Our target is bacterial inosine-5'-monophosphate dehydrogenase.

Here is the target sequence: MKRVEDLLVLIKNIRPITVDDDATIDEVVEKMLVFHRDRAVYVIDREGILAGIISLGDISRHLLSEGIYHGESHMPGRSILSTFMAEKAADIMTRSVITTLPEEELNSMIKKMIDHRLKVIPVVDAGGKLLASINLLDIFELKAQEKI

And here is the starting nanobody, numbered sequentially along its chain: DVQLVESGGGLVQAGGSLRLSCAASGFTLSDYNMYWGRQAPGKGREWVSGIIEPSDYRAYASSVKGRFTISRDNAKNTLYLQMNNLKPEDTALYYCAKFEDDDPDSYGTYDDLYWGQGTQVTVSS

This is the structural model for those sequences.
Amino acid sequence: MKRVEDLLVLIKNIRPITVDDDATIDEVVEKMLVFHRDRAVYVIDREGILAGIISLGDISRHLLSEGIYHGESHMPGRSILSTFMAEKAADIMTRSVITTLPEEELNSMIKKMIDHRLKVIPVVDAGGKLLASINLLDIFELKAQEKI
Amino acid sequence: DVQLVESGGGLVQAGGSLRLSCAASGFTLSDYNMYWGRQAPGKGREWVSGIIEPSDYRAYASSVKGRFTISRDNAKNTLYLQMNNLKPEDTALYYCAKFEDDDPDSYGTYDDLYWGQGTQVTVSS
Repeated sequence: MKRVEDLLVLIKNIRPITVDDDATIDEVVEKMLVFHRDRAVYVIDREGILAGIISLGDISRHLLSEGIYHGESHMPGRSILSTFMAEKAADIMTRSVITTLPEEELNSMIKKMIDHRLKVIPVVDAGGKLLASINLLDIFELKAQEKI
Repeated sequence: DVQLVESGGGLVQAGGSLRLSCAASGFTLSDYNMYWGRQAPGKGREWVSGIIEPSDYRAYASSVKGRFTISRDNAKNTLYLQMNNLKPEDTALYYCAKFEDDDPDSYGTYDDLYWGQGTQVTVSS
């Protein structure tokens, strides 16, 4: 086994967790609460082209920049997420996403993940269409089972 | 209950073609990543091809790329593998597969696939 494409059929949960670029931050957080493994949500356009990634860190930094930490008390019984109803995924996402391609050699992808401290990496095609998400723990499981 | 039934195997001369079918029941085939695998005598199971959702990306093992084509017919709930330019090393039991569950937080690898019974492909030189 030599290529990222092999992982797309060897790993169970490669479906990326996505939102549209006009999705609200509430929608992003709801996806993160349902889908725990990756702790990241990919932002795509209407053709499925990868536009960015949102992590819990991205949301946390946005909360701090809005002054929620310093400027306004949270009311009991209110959702912290109501503060974000007017804002969109595209407004807070990280745009420079490190990606991989099905054709990339597996060891090259793993080195890239290690070098950039990535827990997940999106797989895109040559046109930038999001195909899959690979979690570093899936790689560890395959190595433990001697499949790679 | 989930059931996968493969058919279309047989004996063919090298350079020939076959089309395998996998009739699915108990689930909607288009809701899952679907795979073809094979097992040659005395060897472990190996992956051949898959359809990856939601992108509809068609993945192929390097040994079959350019010769095999995966497809599906959602109206018939059936997965296909068109095999062209067959070689003796393609001789194997071919089966379709999916993961039994779609729990988004569970781990799984190729060993955790639910497989059909398989259809034999034998390629003579």

Every structure and binding outcome that follows is computed rather than measured.

## Pro104Ala/Ser106Leu

We begin in the binder's CDR3, where the Pro104Ala/Ser106Leu mutant shows far poorer predicted binding. In the parent, our best design so far, Pro104 rests against target Phe35, while Ser106 hydrogen-bonds to target Lys12 and, through its backbone, Asn13. The mutant cannot be placed reliably on the target. Losing the serine hydroxyl may matter, but we cannot separate the two substitutions.

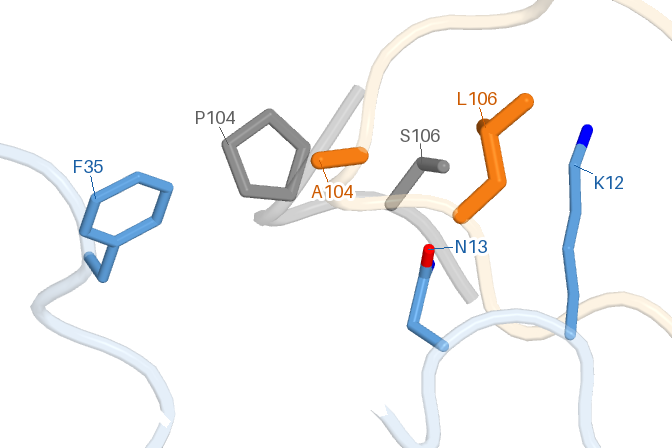
Pro104Ala/Ser106Leu, with old side chains gray, new ones orange, and target Lys12, Asn13 and Phe35 blue. In every panel, a dashed line is a polar contact in that particular model; the description keeps to bonds found in a majority of the models.

## Pro54Leu

Over in CDR2, Pro54Leu is predicted to weaken binding greatly. The parent's proline only grazes target Pro16, and the mutant has no dependable binding mode. So slight a contact does not explain so large a loss.

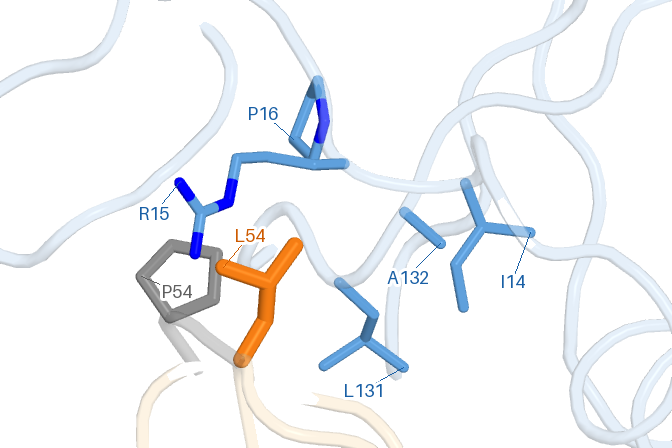
Pro54Leu beside target Arg15, Pro16 and Leu131.

## Ser106Gly/Gly108Pro

In the Ser106Gly/Gly108Pro mutant, modelled recognition of the target is much poorer than in the parent. Both CDR3 residues originally hydrogen-bond to target Lys12, Gly108 doing so backbone to backbone. No convincing complex emerges afterward. Glycine lacks serine's hydroxyl, and proline restricts the backbone and has no amide hydrogen, so either could be responsible.

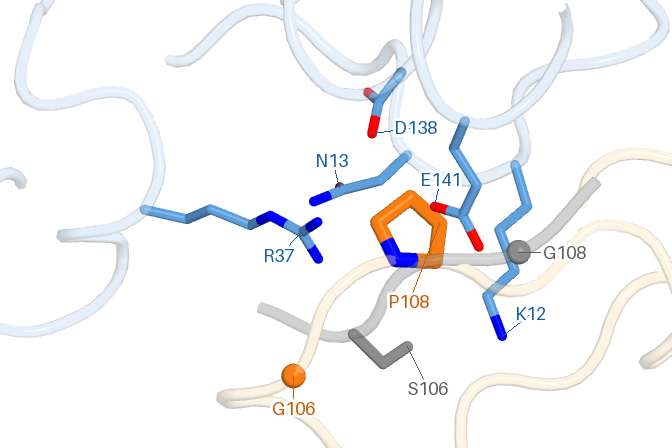
Ser106Gly/Gly108Pro with target Lys12, Asn13 and Glu141.

## Gly108Tyr

Now take that glycine alone. The Gly108Tyr mutant is expected to bind far less avidly than the parent. Its placement is uncertain, so we cannot follow the backbone bond to target Lys12. Perhaps this stretch of CDR3 needs glycine's small size or unusual backbone angles.

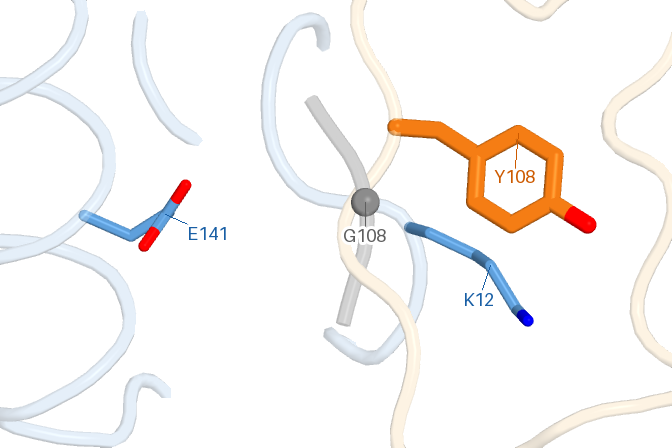
Gly108Tyr near target Lys12 and Glu141.

## Thr109Arg

Checked in silico, Thr109Arg looks like a downgrade. This CDR3 threonine lies against Glu141, Leu142 and Gln145 on a target helix, hydrogen-bonding to Gln145. Arginine yields no trustworthy arrangement. Despite the nearby glutamate, a compact polar residue seems to suit this spot better than a long, positive one.

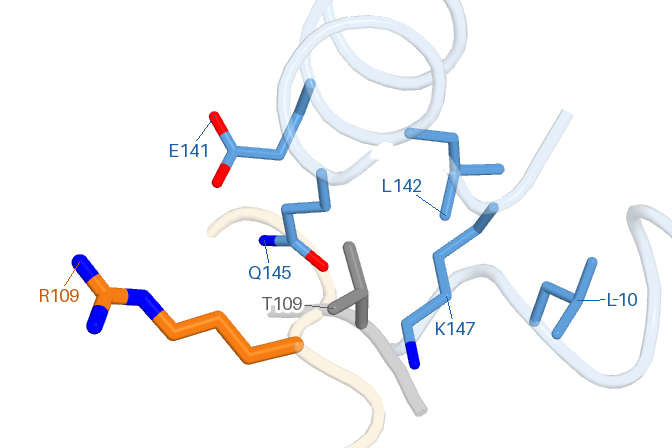
Thr109Arg with target Glu141, Leu142 and Gln145.

## Gly50Asp/Ala59Ile

The computed effect of Gly50Asp/Ala59Ile on binding is a large reduction. In the parent's CDR2, Gly50 makes no lasting target contact and Ala59 sits against target Glu5. The mutant's contacts cannot be assigned with confidence. An added charge near a partly hydrophobic helix could hurt, as could crowding from isoleucine. Our parent is still the starting design.

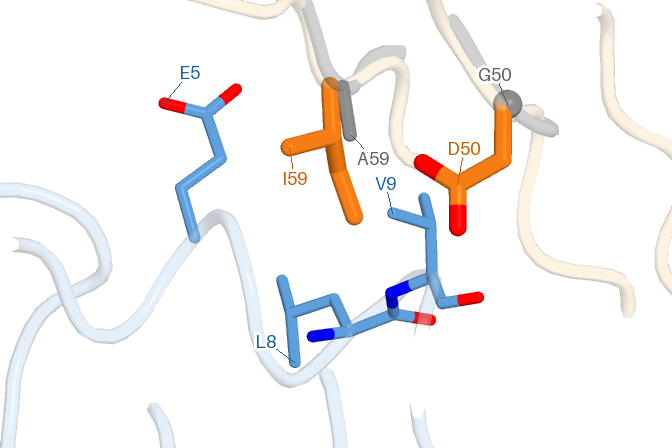
Gly50Asp/Ala59Ile laid onto the parent's pose, with target Glu5, Leu8 and Val9.

## Pro104Tyr

Back in CDR3, the Pro104Tyr mutant shows better predicted binding. Where proline meets only target Phe35, tyrosine reaches target Arg15 as well. Elsewhere, binder Asp112 no longer sits close to the like charge of target Glu141. An aromatic ring offers a broad face to both phenylalanine and arginine, which plausibly explains the gain. We carry Tyr104 forward.

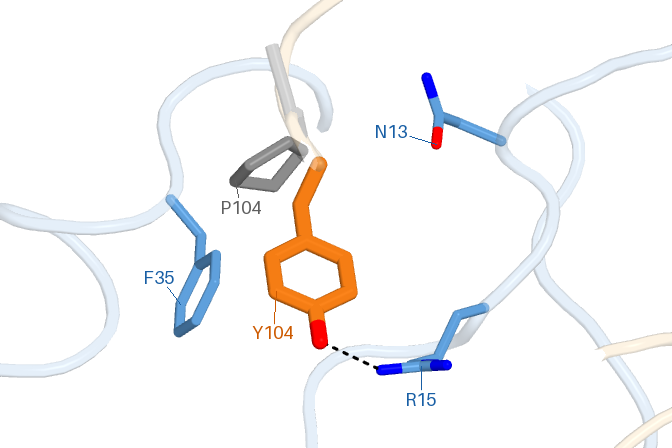
Pro104Tyr among target Asn13, Arg15 and Phe35.

## Gly108Lys

On this new parent, Gly108Lys sharply weakens computed binding. Glycine pairs its backbone with that of target Lys12, whereas the mutant finds no reliable fit. Charge repulsion might contribute, but tyrosine also fares badly here, so the simpler inference is that this CDR3 position needs glycine.

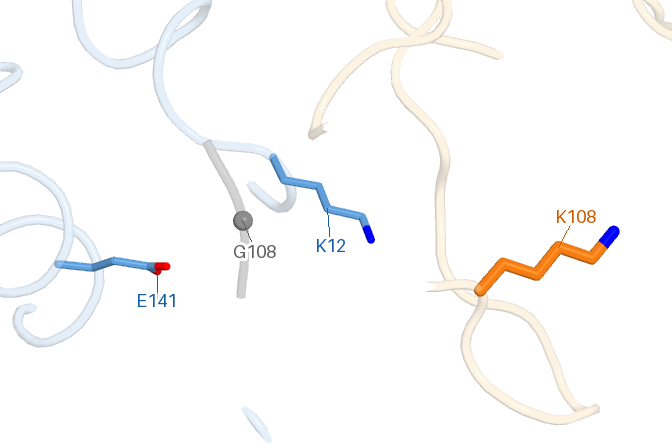
Gly108Lys laid onto the parent's pose, with target Lys12 and Glu141.

## Pro54Tyr

In the Pro54Tyr mutant, predicted recognition improves over the parent. Proline has no consistent contact in that parent, but tyrosine settles against target Arg15, Pro16, Leu130 and Leu131. Its CDR2 neighbours join in: Glu53 gains a salt bridge to target Arg15, and Ser55 a hydrogen bond to the backbone of target Leu131. Binder Asp105, meanwhile, stops packing against target His36.

Remember that leucine does badly here, so hydrophobic bulk seems insufficient. A flat ring with a polar tip may better match this partly charged, partly greasy patch. Tyr54 joins the parent.

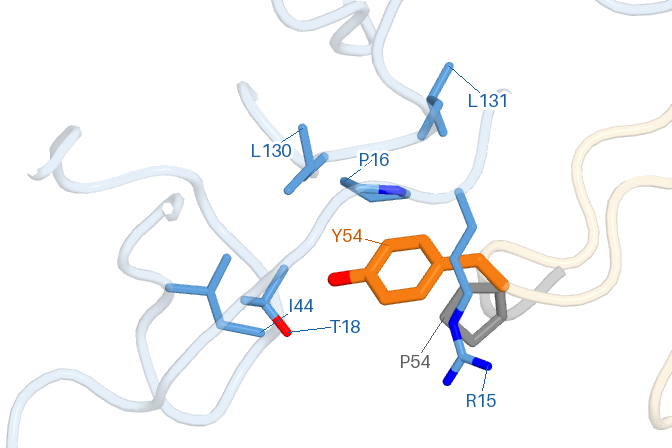
Pro54Tyr with target Arg15, Pro16, Leu130 and Leu131.

## Ala59Tyr

The Ala59Tyr mutant is expected to bind less avidly than the parent. Locally, this CDR2 tyrosine keeps alanine's contact with target Glu5, adds Asp6 and Val9, and hydrogen-bonds to Asp6. But consider its binder neighbours. Trp47 loses its packing against target Asp6, Tyr57 loses target Leu8, and Tyr60 loses its backbone hydrogen bond to target Glu5. The ring apparently displaces more valuable contacts than it makes.

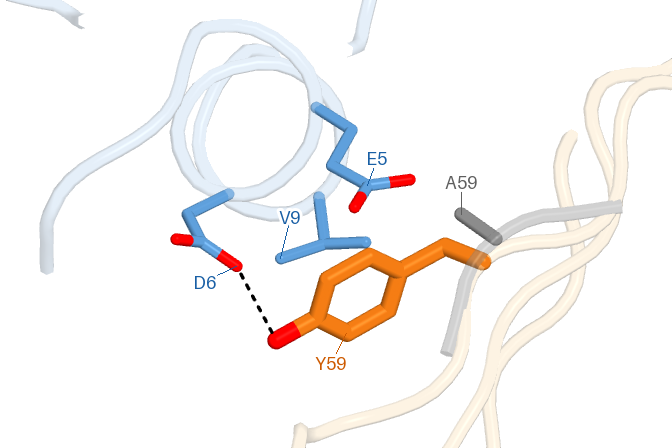
Ala59Tyr beside target Glu5, Asp6 and Val9.

## Tyr54Ala

By computation, Tyr54Ala looks like a step down. The ring's packing against target Arg15, Pro16, Leu130 and Leu131 shrinks to a faint touch on Arg15. That supports the idea that tyrosine itself contributes, beyond simply replacing proline.

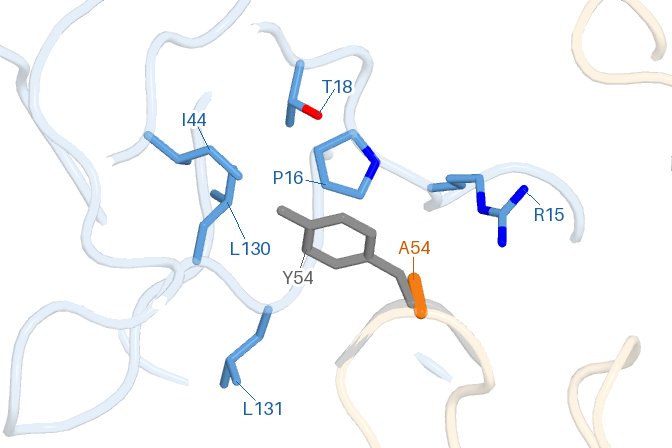
Tyr54Ala with target Arg15, Pro16, Leu130 and Leu131.

## Tyr54Arg

Judged against the parent, the predicted effect of Tyr54Arg is a steep drop in binding. We give up the same aromatic packing, and this time no credible complex remains. A positive charge beside target Arg15 may add repulsion to that loss. We keep the tyrosine.

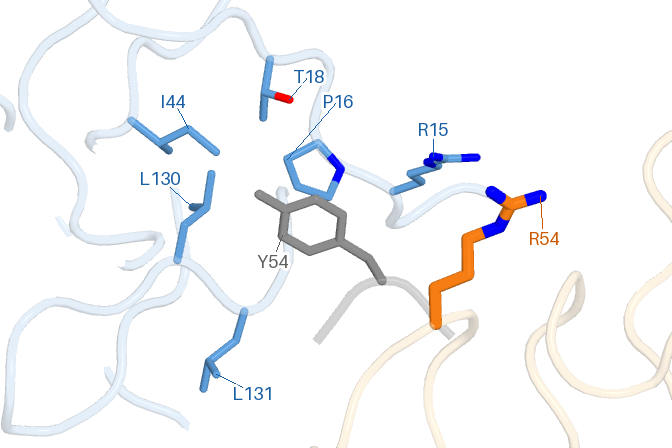
Tyr54Arg laid onto the parent's pose, with target Arg15, Pro16, Leu130 and Leu131.

## Asn33Glu

Moving to CDR1, the Asn33Glu mutant shows much poorer modelled binding. Asparagine merely brushes target Lys12 and Ile14, and with glutamate the binder's position becomes uncertain. You might hope for a salt bridge to that lysine, but a longer, charged side chain may be hard to accommodate. The contacts alone do not settle it.

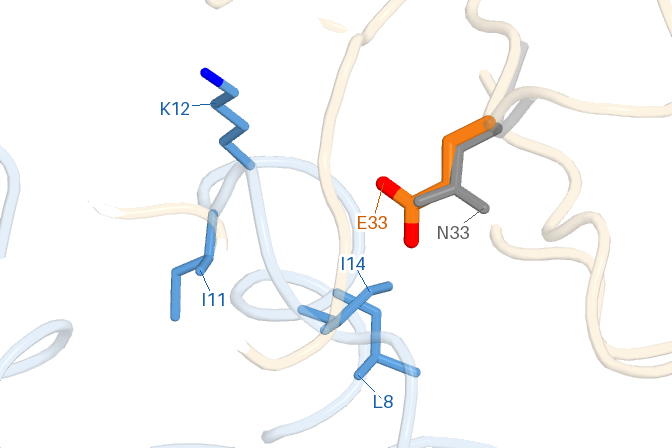
Asn33Glu laid onto the parent's pose, with target Leu8, Ile11, Lys12 and Ile14.

## Asp105Thr/Tyr107Arg

In CDR3, Asp105Thr/Tyr107Arg is predicted to strengthen binding. Asp105 hydrogen-bonds to the target backbone at His36 and Arg37, whereas threonine only skims target Asn13 and Arg37. Tyr107 leans on target Arg37, Leu137 and Asp138, whereas arginine lies against target Glu141 and forms a salt bridge with it. That charge pairing may outweigh the lost contacts, though neither substitution is tested alone. Both go forward.

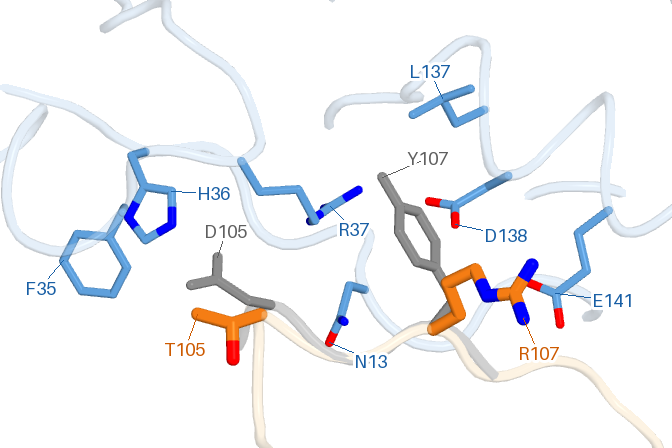
Asp105Thr/Tyr107Arg with target Asn13, His36, Arg37, Leu137, Asp138 and Glu141.

## Tyr57His

With Tyr57His, computed recognition is poorer than in the parent. This CDR2 tyrosine spans target Glu5, Leu8, Pro102 and Leu131, and hydrogen-bonds to Glu5. Histidine retains only Pro102 and Leu131, probably because it is too short to reach the helix. A new hydrogen bond from binder Ser62 to target Arg3 does not make up the difference.

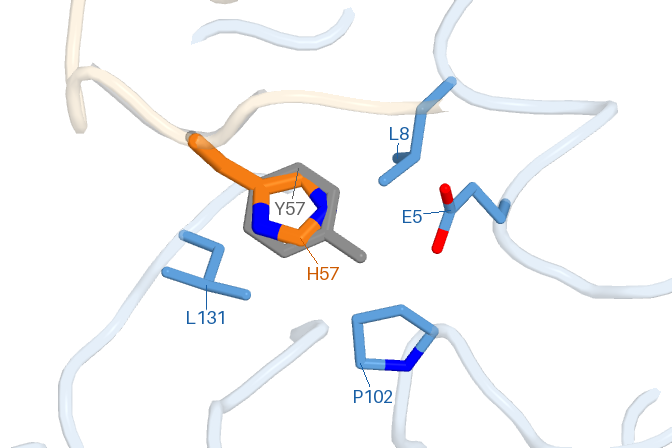
Tyr57His among target Glu5, Leu8, Pro102 and Leu131.

## Tyr35Asn/Gly50Met

The Tyr35Asn/Gly50Met mutant is expected to hold the target less tightly than the parent. In CDR1, Tyr35 presses on target Val9, which asparagine hardly reaches. In CDR2, Gly50 scarcely meets Val9, while methionine packs against both it and target Leu8. Binder Asn33 gains packing with target Ile14, but Trp47 loses its hydrogen bond and packing with target Asp6, and binder Ile52 loses target Leu8. The trade seems unfavorable, though we cannot blame either substitution alone.

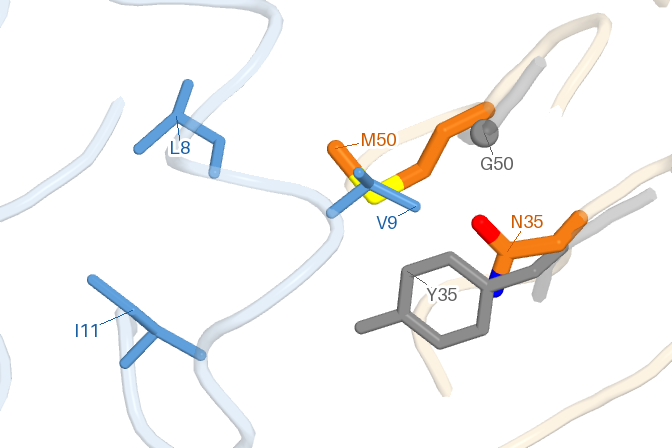
Tyr35Asn/Gly50Met with target Leu8, Val9 and Ile11.

## Ser55Asp

In silico, Ser55Asp looks like a major downgrade. This CDR2 serine nestles against target Leu131 and hydrogen-bonds to its backbone. The mutant has no well-defined placement. Aspartate cannot donate a hydrogen bond as the hydroxyl can, and it brings charge beside a leucine; either could explain the loss.

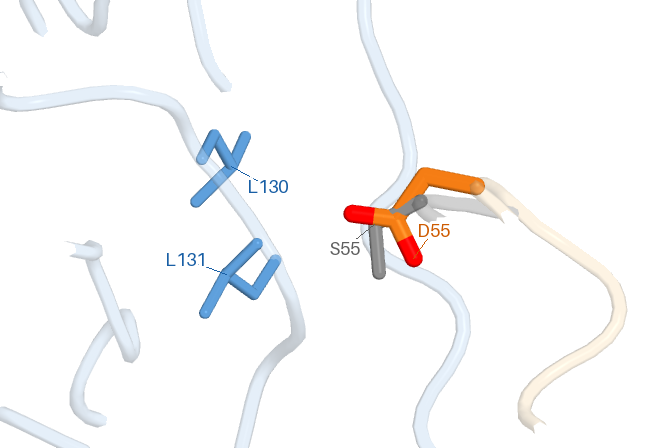
Ser55Asp beside target Leu130 and Leu131.

## What the predictions favor

Our best design carries Pro54Tyr/Pro104Tyr/Asp105Thr/Tyr107Arg. Its interface is confidently modelled, and its predicted binding is far better than the starting nanobody's.

Here is its sequence: DVQLVESGGGLVQAGGSLRLSCAASGFTLSDYNMYWGRQAPGKGREWVSGIIEYSDYRAYASSVKGRFTISRDNAKNTLYLQMNNLKPEDTALYYCAKFEDDDYTSRGTYDDLYWGQGTQVTVSS

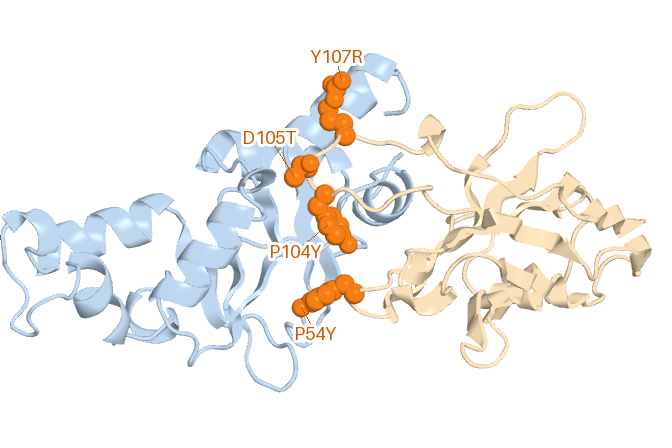
The whole final complex, with the target pale blue, the binder pale orange and the substituted side chains as orange spheres.

So what does this target want? Along its loop from Ile11 to Pro16, the predictions favor aromatic packing combined with precise polar contacts. Binder Tyr54 covers target Arg15, Pro16, Leu130 and Leu131, flanked by Glu53's salt bridge and Ser55's small hydroxyl. In the final complex, binder Tyr104 packs against and hydrogen-bonds to target Asn13 and Arg15. Target Lys12 is held by binder Phe99, Asp101, Ser106 and the backbone of Gly108.

On the target helix from Glu5 to Leu10, they favor the binder's large Tyr35, Trp47, Ile52 and Tyr57, with positions 50 and 59 left small. Near target Glu141, they favor a compact Thr109 and a positive Arg107, the latter tested only alongside Thr105.

They argue against replacing the binder's Gly108, putting acids at positions 33 or 55, shortening Tyr57, or using leucine, alanine or arginine at 54. And they discourage added bulk that wins contacts of its own at its neighbours' expense.